# Mutating a minibinder against a PIN domain-containing protein

Target, a PIN domain-containing protein from Betaproteobacteria: MASALIDASALAALFGRNPIQTQKYDELLALASLEHWALATTWPCVAKACALIAPPGRFALLNWLGKEAIFIFPFEQTALLDFSALMMRHTHPPKDEAGQKGGESEMDLAEASLYRLAVETGVTRIMTLDGLDFARYRLPDGRQFEIL

Starting binder, 84 residues: MSERERERRLRELERELAEVLRDVEASKAEFARRLEEAGEDEAELERIRAEARRKLGRYMIREFSLYNAIADTEAEIEALRRAR

The predicted pose of the binder on its target:
Amino acid sequence: MASALIDASALAALFGRNPIQTQKYDELLALASLEHWALATTWPCVAKACALIAPPGRFALLNWLGKEAIFIFPFEQTALLDFSALMMRHTHPPKDEAGQKGGESEMDLAEASLYRLAVETGVTRIMTLDGLDFARYRLPDGRQFEIL
Amino acid sequence: MSERERERRLRELERELAEVLRDVEASKAEFARRLEEAGEDEAELERIRAEARRKLGRYMIREFSLYNAIADTEAEIEALRRAR
């Protein structure tokens, strides 16, 4: 059975008013529906997606998610300890030759939650517009995210 | 457009969404049948998948557009109510 994760950027893109950005994910969701992929995200990703989309598109996203189109994994409160440790390890990005820090080198809460979900489920296939960020992460078993 | 006119449009959009969702299910069932009939013919399977991505993808575009239109209409109704 195929499975995939969806991050905040991809969720936001589905309800963006730019059809060029949305078409890829519309087609991936269509294939997922036909082939019965198990699709999942996390509550931090939902919250971040809401922040990325202005009203009223934000409400369209929430209404769609409320119809259970995608499973939202309910991490227990103690998972925050794991998120904190993950984010801490990714707060100090490698220095380049100039000693400059990359602007997107920090893992945020939504990314940490999705990283943890990948660990919990074994699913590495991911729908994201931030493929460069996810390409840098390595799961504890050595696998990389597969960017769809 | 009056609040009552916007409420009628909202119901129309919801009916259209329900119709699109039914058409998606019917189309999925037809593609599923064609995939089964193709068996292990990998070239035919890939052709069917490519066709399905395009056709079902267009339905998904309509679905998300309808969610946005419903939200737009709801926001307009709320704005009219607040202006009173």

The site is largely helical. Target L14, F15, L29, L34, P56, A60 and W64 offer nonpolar surface, alongside acidic D26, E27 and E35. The binder meets it mainly through helix 2, which holds every position mutated here from 49 onward, while helix 1 reaches target S33 and L34.

All structures and binding outcomes are predictions, untested by experiment. Each trial mutates the current lead, initially the starting binder.

## Trial 1: L to Y at position 35, A to S at position 71

Binder L35, in helix 1, rests on target L34, and binder A71 on target P56 and A60. For binding, the pair is predicted to be very harmful. No reliable pose emerges, and the lead stays. Either hydroxyl-bearing replacement may suit its nonpolar surroundings poorly.

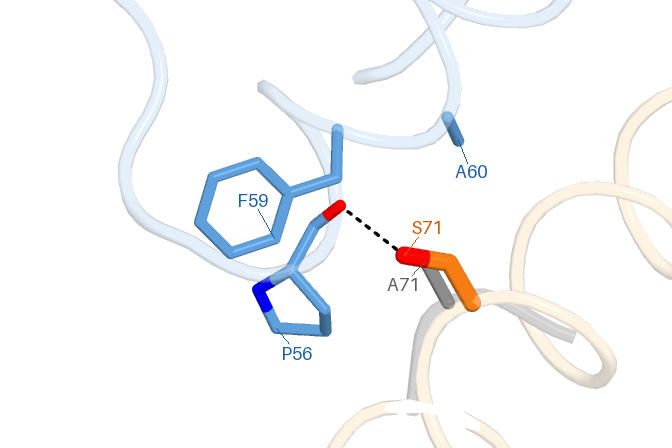
A to S at position 71 near target P56, F59 and A60, with the old side chain gray, the new one orange and target residues blue. The close-ups each come from a single predicted structure, whose polar contacts are dashed; the text follows the consensus of the predictions, so the two can differ.

## Trial 2: A to V at position 52, A to L at position 75

Binder A52 grazes target L34, and binder A75 grazes target P56. Our model suggests that these mutations enhance recognition, and the variant becomes the current lead.

V52 packs against target L31 and L34, and L75 against target P56 and F59. Larger nonpolar side chains probably fill spare room at both ends of the interface. Elsewhere, binder N68 gains a hydrogen bond to the target G57 backbone, while binder R53 loses its salt bridge to target E27.

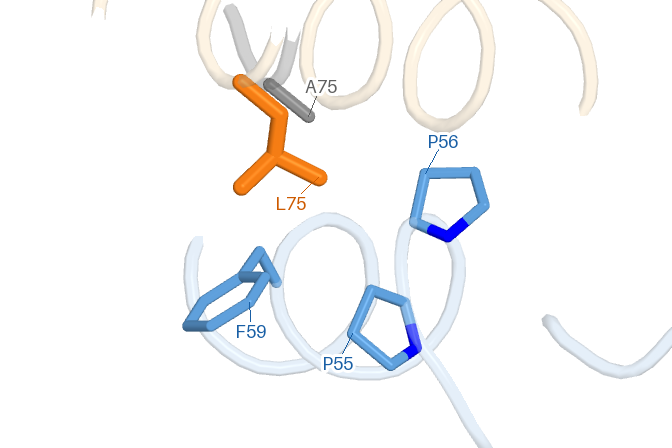
A to L at position 75, with target P55, P56 and F59.

## Trial 3: F to H at position 64, Y to K at position 67

Binder F64 nestles among target L14, F15, D26, L29 and W64, and binder Y67 lies against target N63 and W64. If both mutations are made, binding is likely to be far poorer. The model cannot place the variant confidently, so the lead stands. Added polarity beside a mostly hydrophobic patch is a plausible cause.

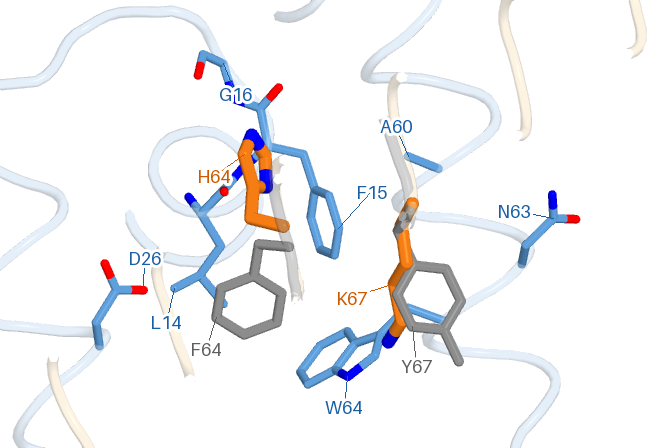
F to H at position 64 and Y to K at position 67, overlaid on the earlier pose, near target L14, F15, N63 and W64.

## Trial 4: F to L at position 64, A to M at position 71

Binder F64 occupies that same patch, and binder A71 now meets target P56, F59 and A60. Carrying these mutations, the binder is predicted to bind far worse than the current lead, with no dependable pose. Staying hydrophobic is not enough: leucine may underfill the patch, or methionine may crowd the space at 71.

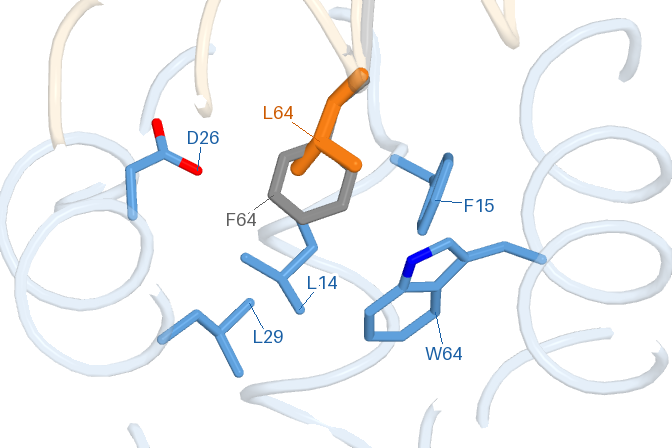
F to L at position 64, with target L14, F15, D26, L29 and W64.

## Trial 5: M to N at position 60, L to K at position 75

Binder M60 covers target D26, L29 and A30, and binder L75 covers target P56 and F59. The computed effect on binding is severely harmful. No convincing complex forms, and the variant is dropped. Both mutations put polar groups where nonpolar ones packed, and either could be responsible.

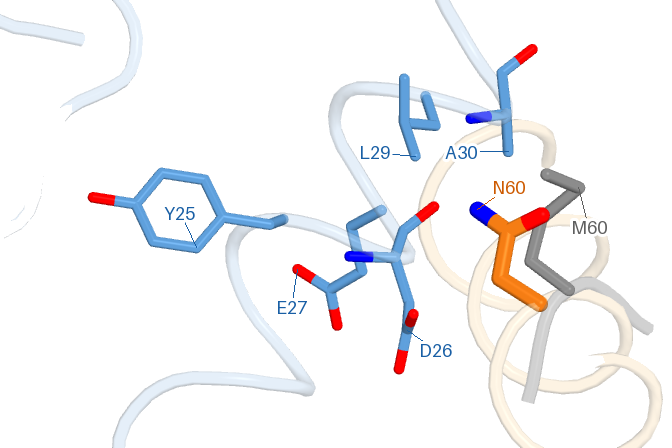
M to N at position 60, overlaid on the earlier pose, near target D26, L29 and A30.

## Trial 6: Y to K at position 67, L to A at position 75

Binder Y67 touches target N63 and W64, and binder L75 touches target P56 and F59. Our model suggests that the pair greatly hinders recognition, leaving the pose uncertain and the lead unchanged. The starting binder has a defined pose with A75, so suspicion falls on the lysine, whose charge may be unwelcome near target W64 and K67.

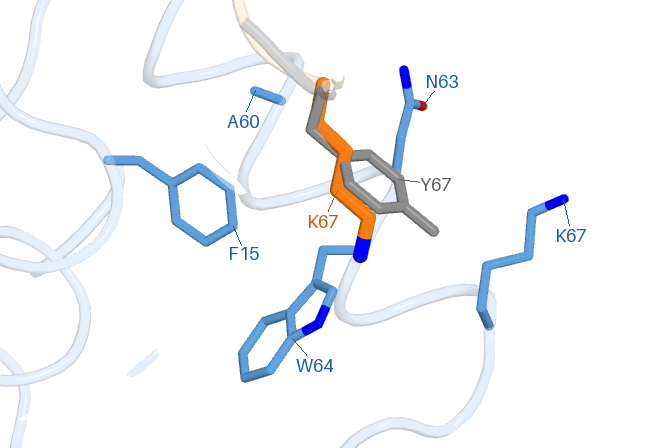
Y to K at position 67, overlaid on the earlier pose, near target N63, W64 and K67.

## Trial 7: G to K at position 57, I to K at position 61

Binder G57 only skims target D26, E27 and A30, while binder I61 leans on target D26. With both lysines, binding is likely to be comparable, and the lead is kept.

K57 forms a salt bridge with target E27, but K61 hardly reaches D26, and binder K28 and L35 lose their packing on target L34. The gains and losses may cancel.

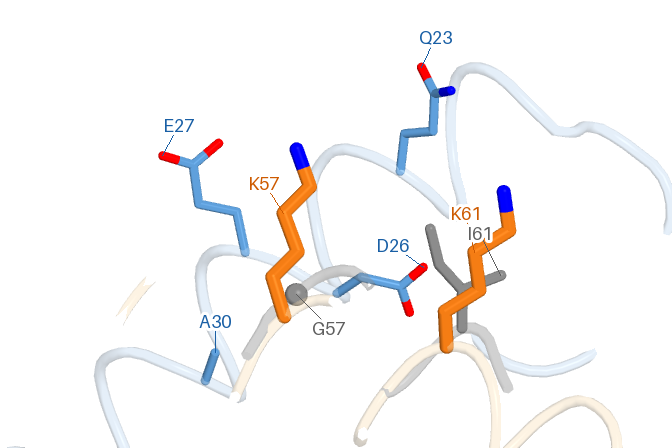
G to K at position 57 and I to K at position 61, with target Q23, D26, E27 and A30.

## Trial 8: K to Q at position 28, L to K at position 56

Binder K28, in helix 1, hydrogen-bonds to target S33 and touches L34. Binder L56 sits on target A30. The variant is predicted to bind much worse than the current lead and finds no reliable pose. Burying a charge against A30 could be costly, as could disturbing the S33 bond.

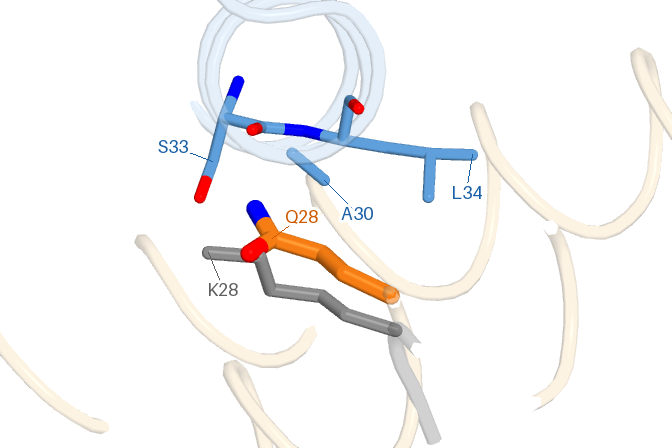
K to Q at position 28, overlaid on the earlier pose, with target A30, S33 and L34.

## Trial 9: M to V at position 60, I to T at position 61

Binder M60 spans target D26, L29 and A30, and binder I61 touches target D26. For binding, the pair is predicted to be beneficial, and it enters the current lead.

V60 keeps target D26 and A30 but gives up L29, T61 hydrogen-bonds to D26, and binder V52 now reaches target A30. A hydroxyl probably suits the carboxylate better than a hydrocarbon does, and the shorter valine may let the helix settle closer.

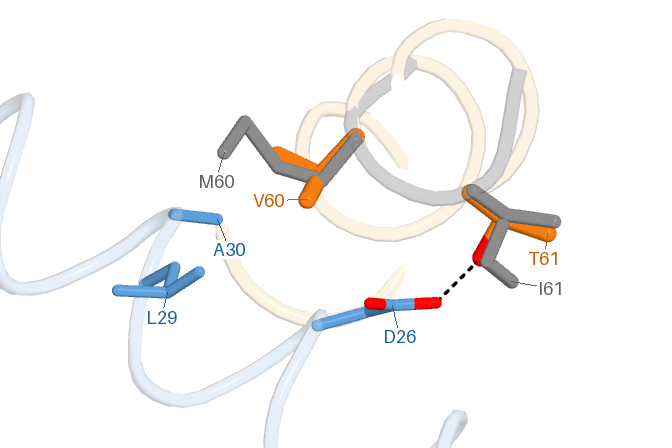
M to V at position 60 and I to T at position 61, with target D26, L29 and A30.

## Trial 10: A to M at position 32, F to P at position 64

Binder A32, in helix 1, brushes target L34, and binder F64 contacts target L14, F15, L29 and W64. Our model suggests that these mutations badly hinder recognition. No credible pose remains, and neither is kept. Proline is the likelier cause, since it removes the aromatic ring and interrupts helical hydrogen bonding.

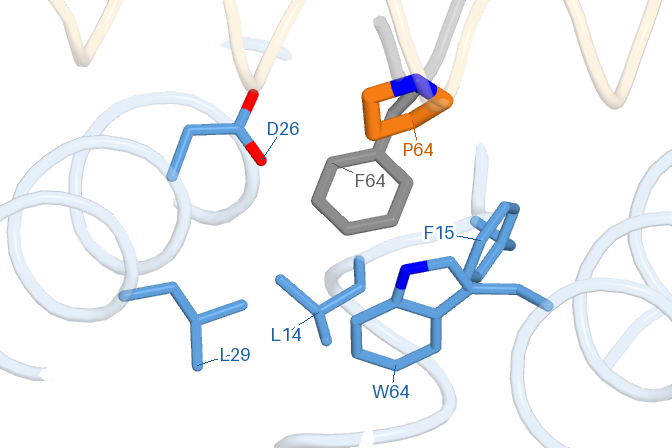
F to P at position 64, with target L14, F15, D26, L29 and W64.

## Trial 11: R to F at position 53, V to M at position 60

Binder R53 lies along target E27 and L31, and binder V60 along target D26 and A30. If both are replaced, binding is likely to be much poorer, so the lead holds.

F53 keeps the same partners and M60 regains target L29, but binder R49 and V52 lose target L31, and V52 also loses A30. A rigid ring at 53 may displace its neighbors, though the methionine could contribute.

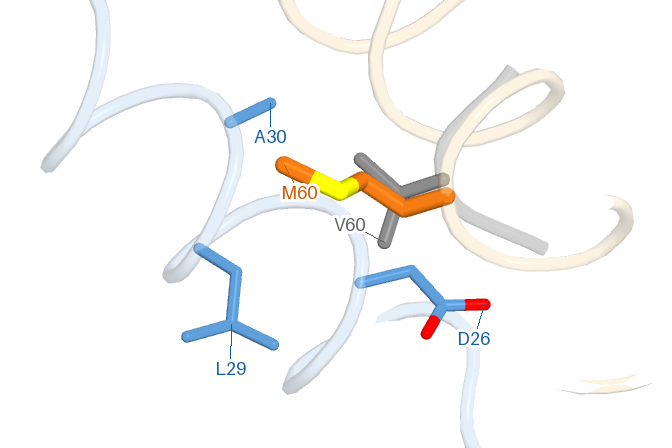
V to M at position 60, with target D26, L29 and A30.

## Trial 12: Y to Q at position 67, D to E at position 72

Here binder Y67 touches target W64, and binder D72 touches target P56. Carrying both mutations, the binder is expected to bind like the current lead, which is retained. Q67 and E72 keep those partners, suggesting that position 67 can do without a ring.

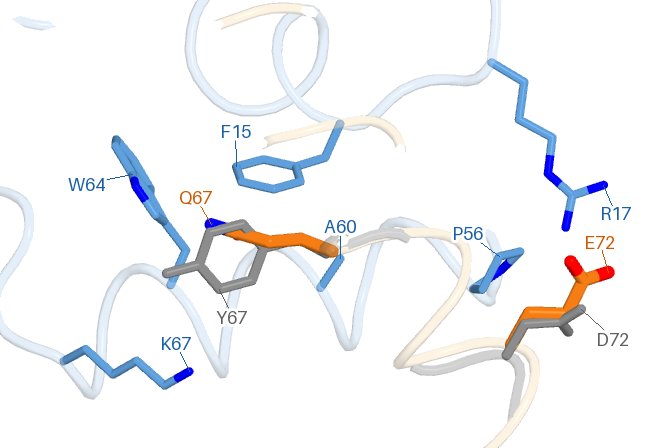
Y to Q at position 67 and D to E at position 72, near target R17, P56 and W64.

## Trial 13: G to Y at position 57, A to L at position 71

Binder G57 lies just off target D26, E27 and A30, and binder A71 fits against target P56, F59 and A60. The modelled effect on binding is strongly harmful, with no trustworthy pose, and the lead stays. Position 57 has already accepted a long lysine, which points toward crowding at 71, although tyrosine may also fit poorly.

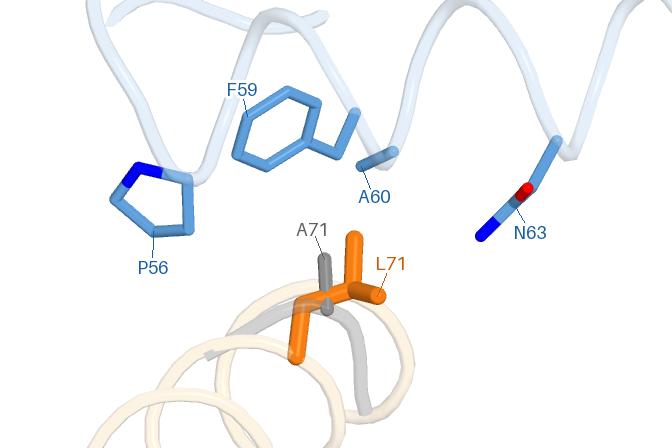
A to L at position 71, with target P56, F59, A60 and N63.

## Trial 14: R to Y at position 53, N to M at position 68

Binder R53 contacts target E27 and L31, and binder N68 hydrogen-bonds to the target G57 backbone. Our model suggests that the pair hinders recognition, so it is set aside.

M68 packs against target F15, P56, G57 and A60, and Y53 keeps the arginine's partners. However, binder R49 loses target L31 and its salt bridge to E35. Disruption around the ring may outweigh the added packing.

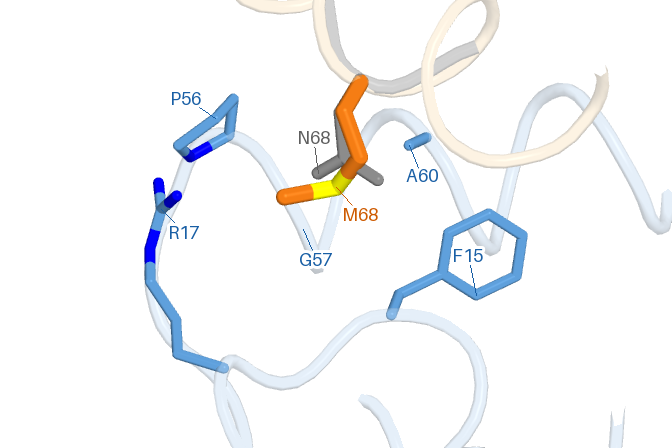
N to M at position 68, with target F15, R17, P56, G57 and A60.

## Trial 15: N to L at position 68, E to Q at position 74

Binder N68 hydrogen-bonds to the target G57 backbone, and binder E74 to target N63. If these mutations are made, binding is likely to be better, and the variant becomes the current lead.

L68 trades its hydrogen bond for packing on target F15, P56 and A60, while Q74 keeps the N63 bond. Covering that nonpolar surface plausibly helps, though removing the charge at 74 may too.

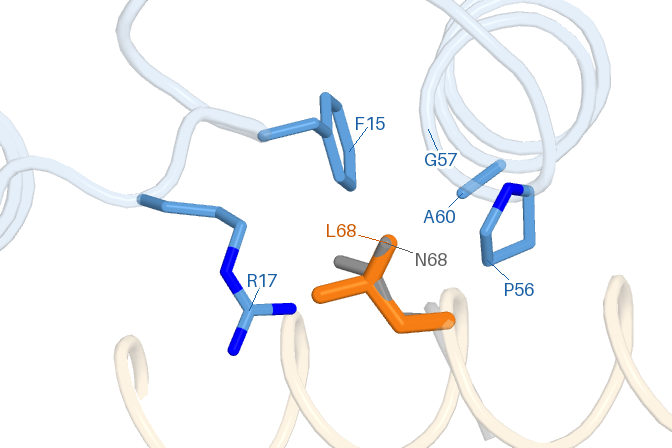
N to L at position 68, with target F15, R17, P56, G57 and A60.

## Trial 16: A to V at position 71, L to T at position 75

Binder A71 and L75 both contact target P56 and F59, and A71 also meets target A60. The variant is predicted to bind far worse than the current lead.

V71 keeps its partners, but T75 only grazes F59, and binder Y67 and Q74 lose target N63. Valine may prop the helix away, while threonine looks too short to replace leucine.

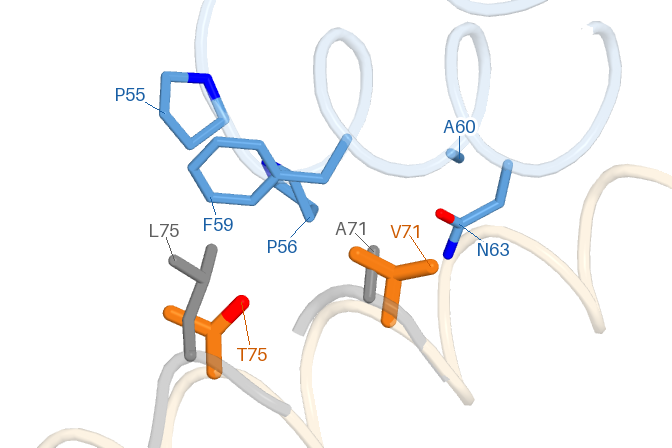
A to V at position 71 and L to T at position 75, near target P56, F59, A60 and N63.

## Trial 17: R to N at position 49, Y to L at position 67

Binder R49 touches target L31 and forms a salt bridge with E35. Binder Y67 lies on target A60, N63 and W64. For binding, the pair is predicted to be very harmful, and the lead is unchanged.

N49 makes no lasting target contact, and L67 touches target F15 and W64. The lost salt bridge is a reasonable explanation, but it cannot be separated from the altered packing at 67.

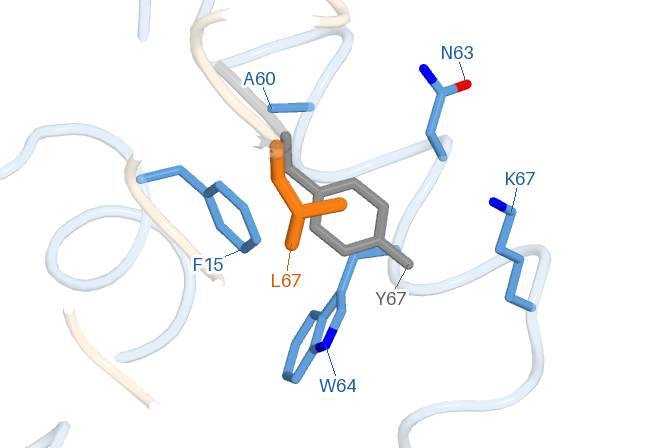
Y to L at position 67, with target F15, A60, N63, W64 and K67.

## Trial 18: R to Y at position 53, Y to W at position 67

Binder R53 rests on target E27, and binder Y67 on target A60, N63 and W64. Our model suggests that the pair hinders recognition, and it is not adopted.

Y53 shifts to target L31, which binder R49 and V52 both lose, while W67 contacts target N63, W64 and K67. Every variant with a ring at 53 weakens the neighboring contacts, hinting at crowding, though each carries a second mutation.

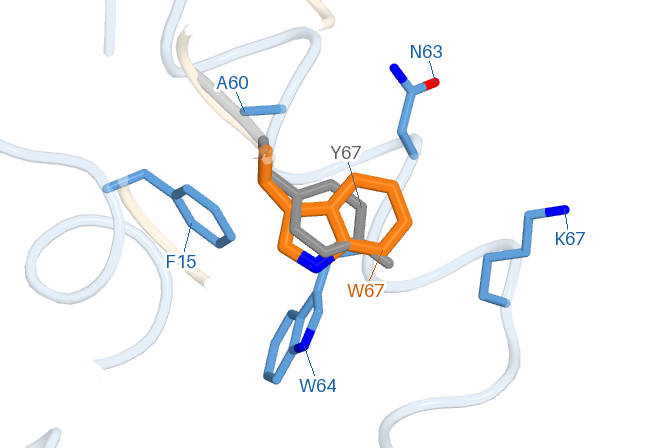
Y to W at position 67, with target F15, A60, N63, W64 and K67.

## The final design

The best design is the lead from trial 15, combining V52, V60, T61, L68, Q74 and L75. Its interface is confidently modelled, and it is predicted to bind far better than the starting binder.

Final sequence: MSERERERRLRELERELAEVLRDVEASKAEFARRLEEAGEDEAELERIRAEVRRKLGRYVTREFSLYLAIADTQLEIEALRRAR

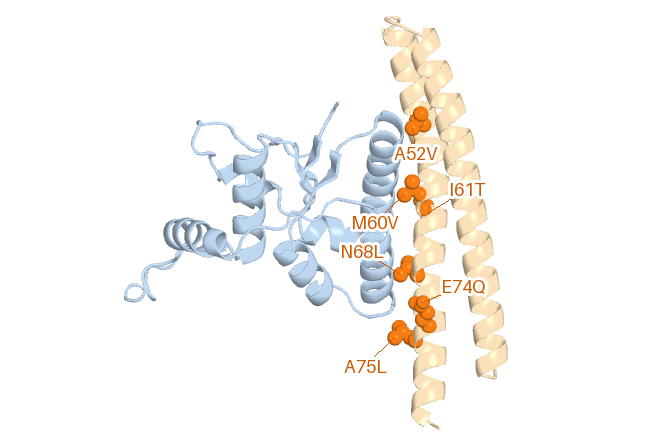
The final complex, with the target pale blue, the binder pale orange and side chains that differ from the start as orange spheres.

## What this target wants

Because the mutations come in pairs, individual preferences remain inferences. The predictions favor a nonpolar face on binder helix 2, centered on F64 against target L14, F15, L29 and W64. Binder L68 and L75 extend it across target F15, P56, F59 and A60, with a small alanine at 71 between them. Binder V52, L56 and V60 cover the stretch around target A30, L31 and L34, supported by F31 and L35 from helix 1.

Around that face, the predictions favor matched polar partners: binder K28 for target S33, R49 for target E35, T61 for target D26, and Q74 for target N63. Binder position 67 accepts tyrosine or glutamine.

They argue against replacing binder F64 or A71, placing rings at 53, putting lysine at 56 or 67, and using short or polar side chains at 75.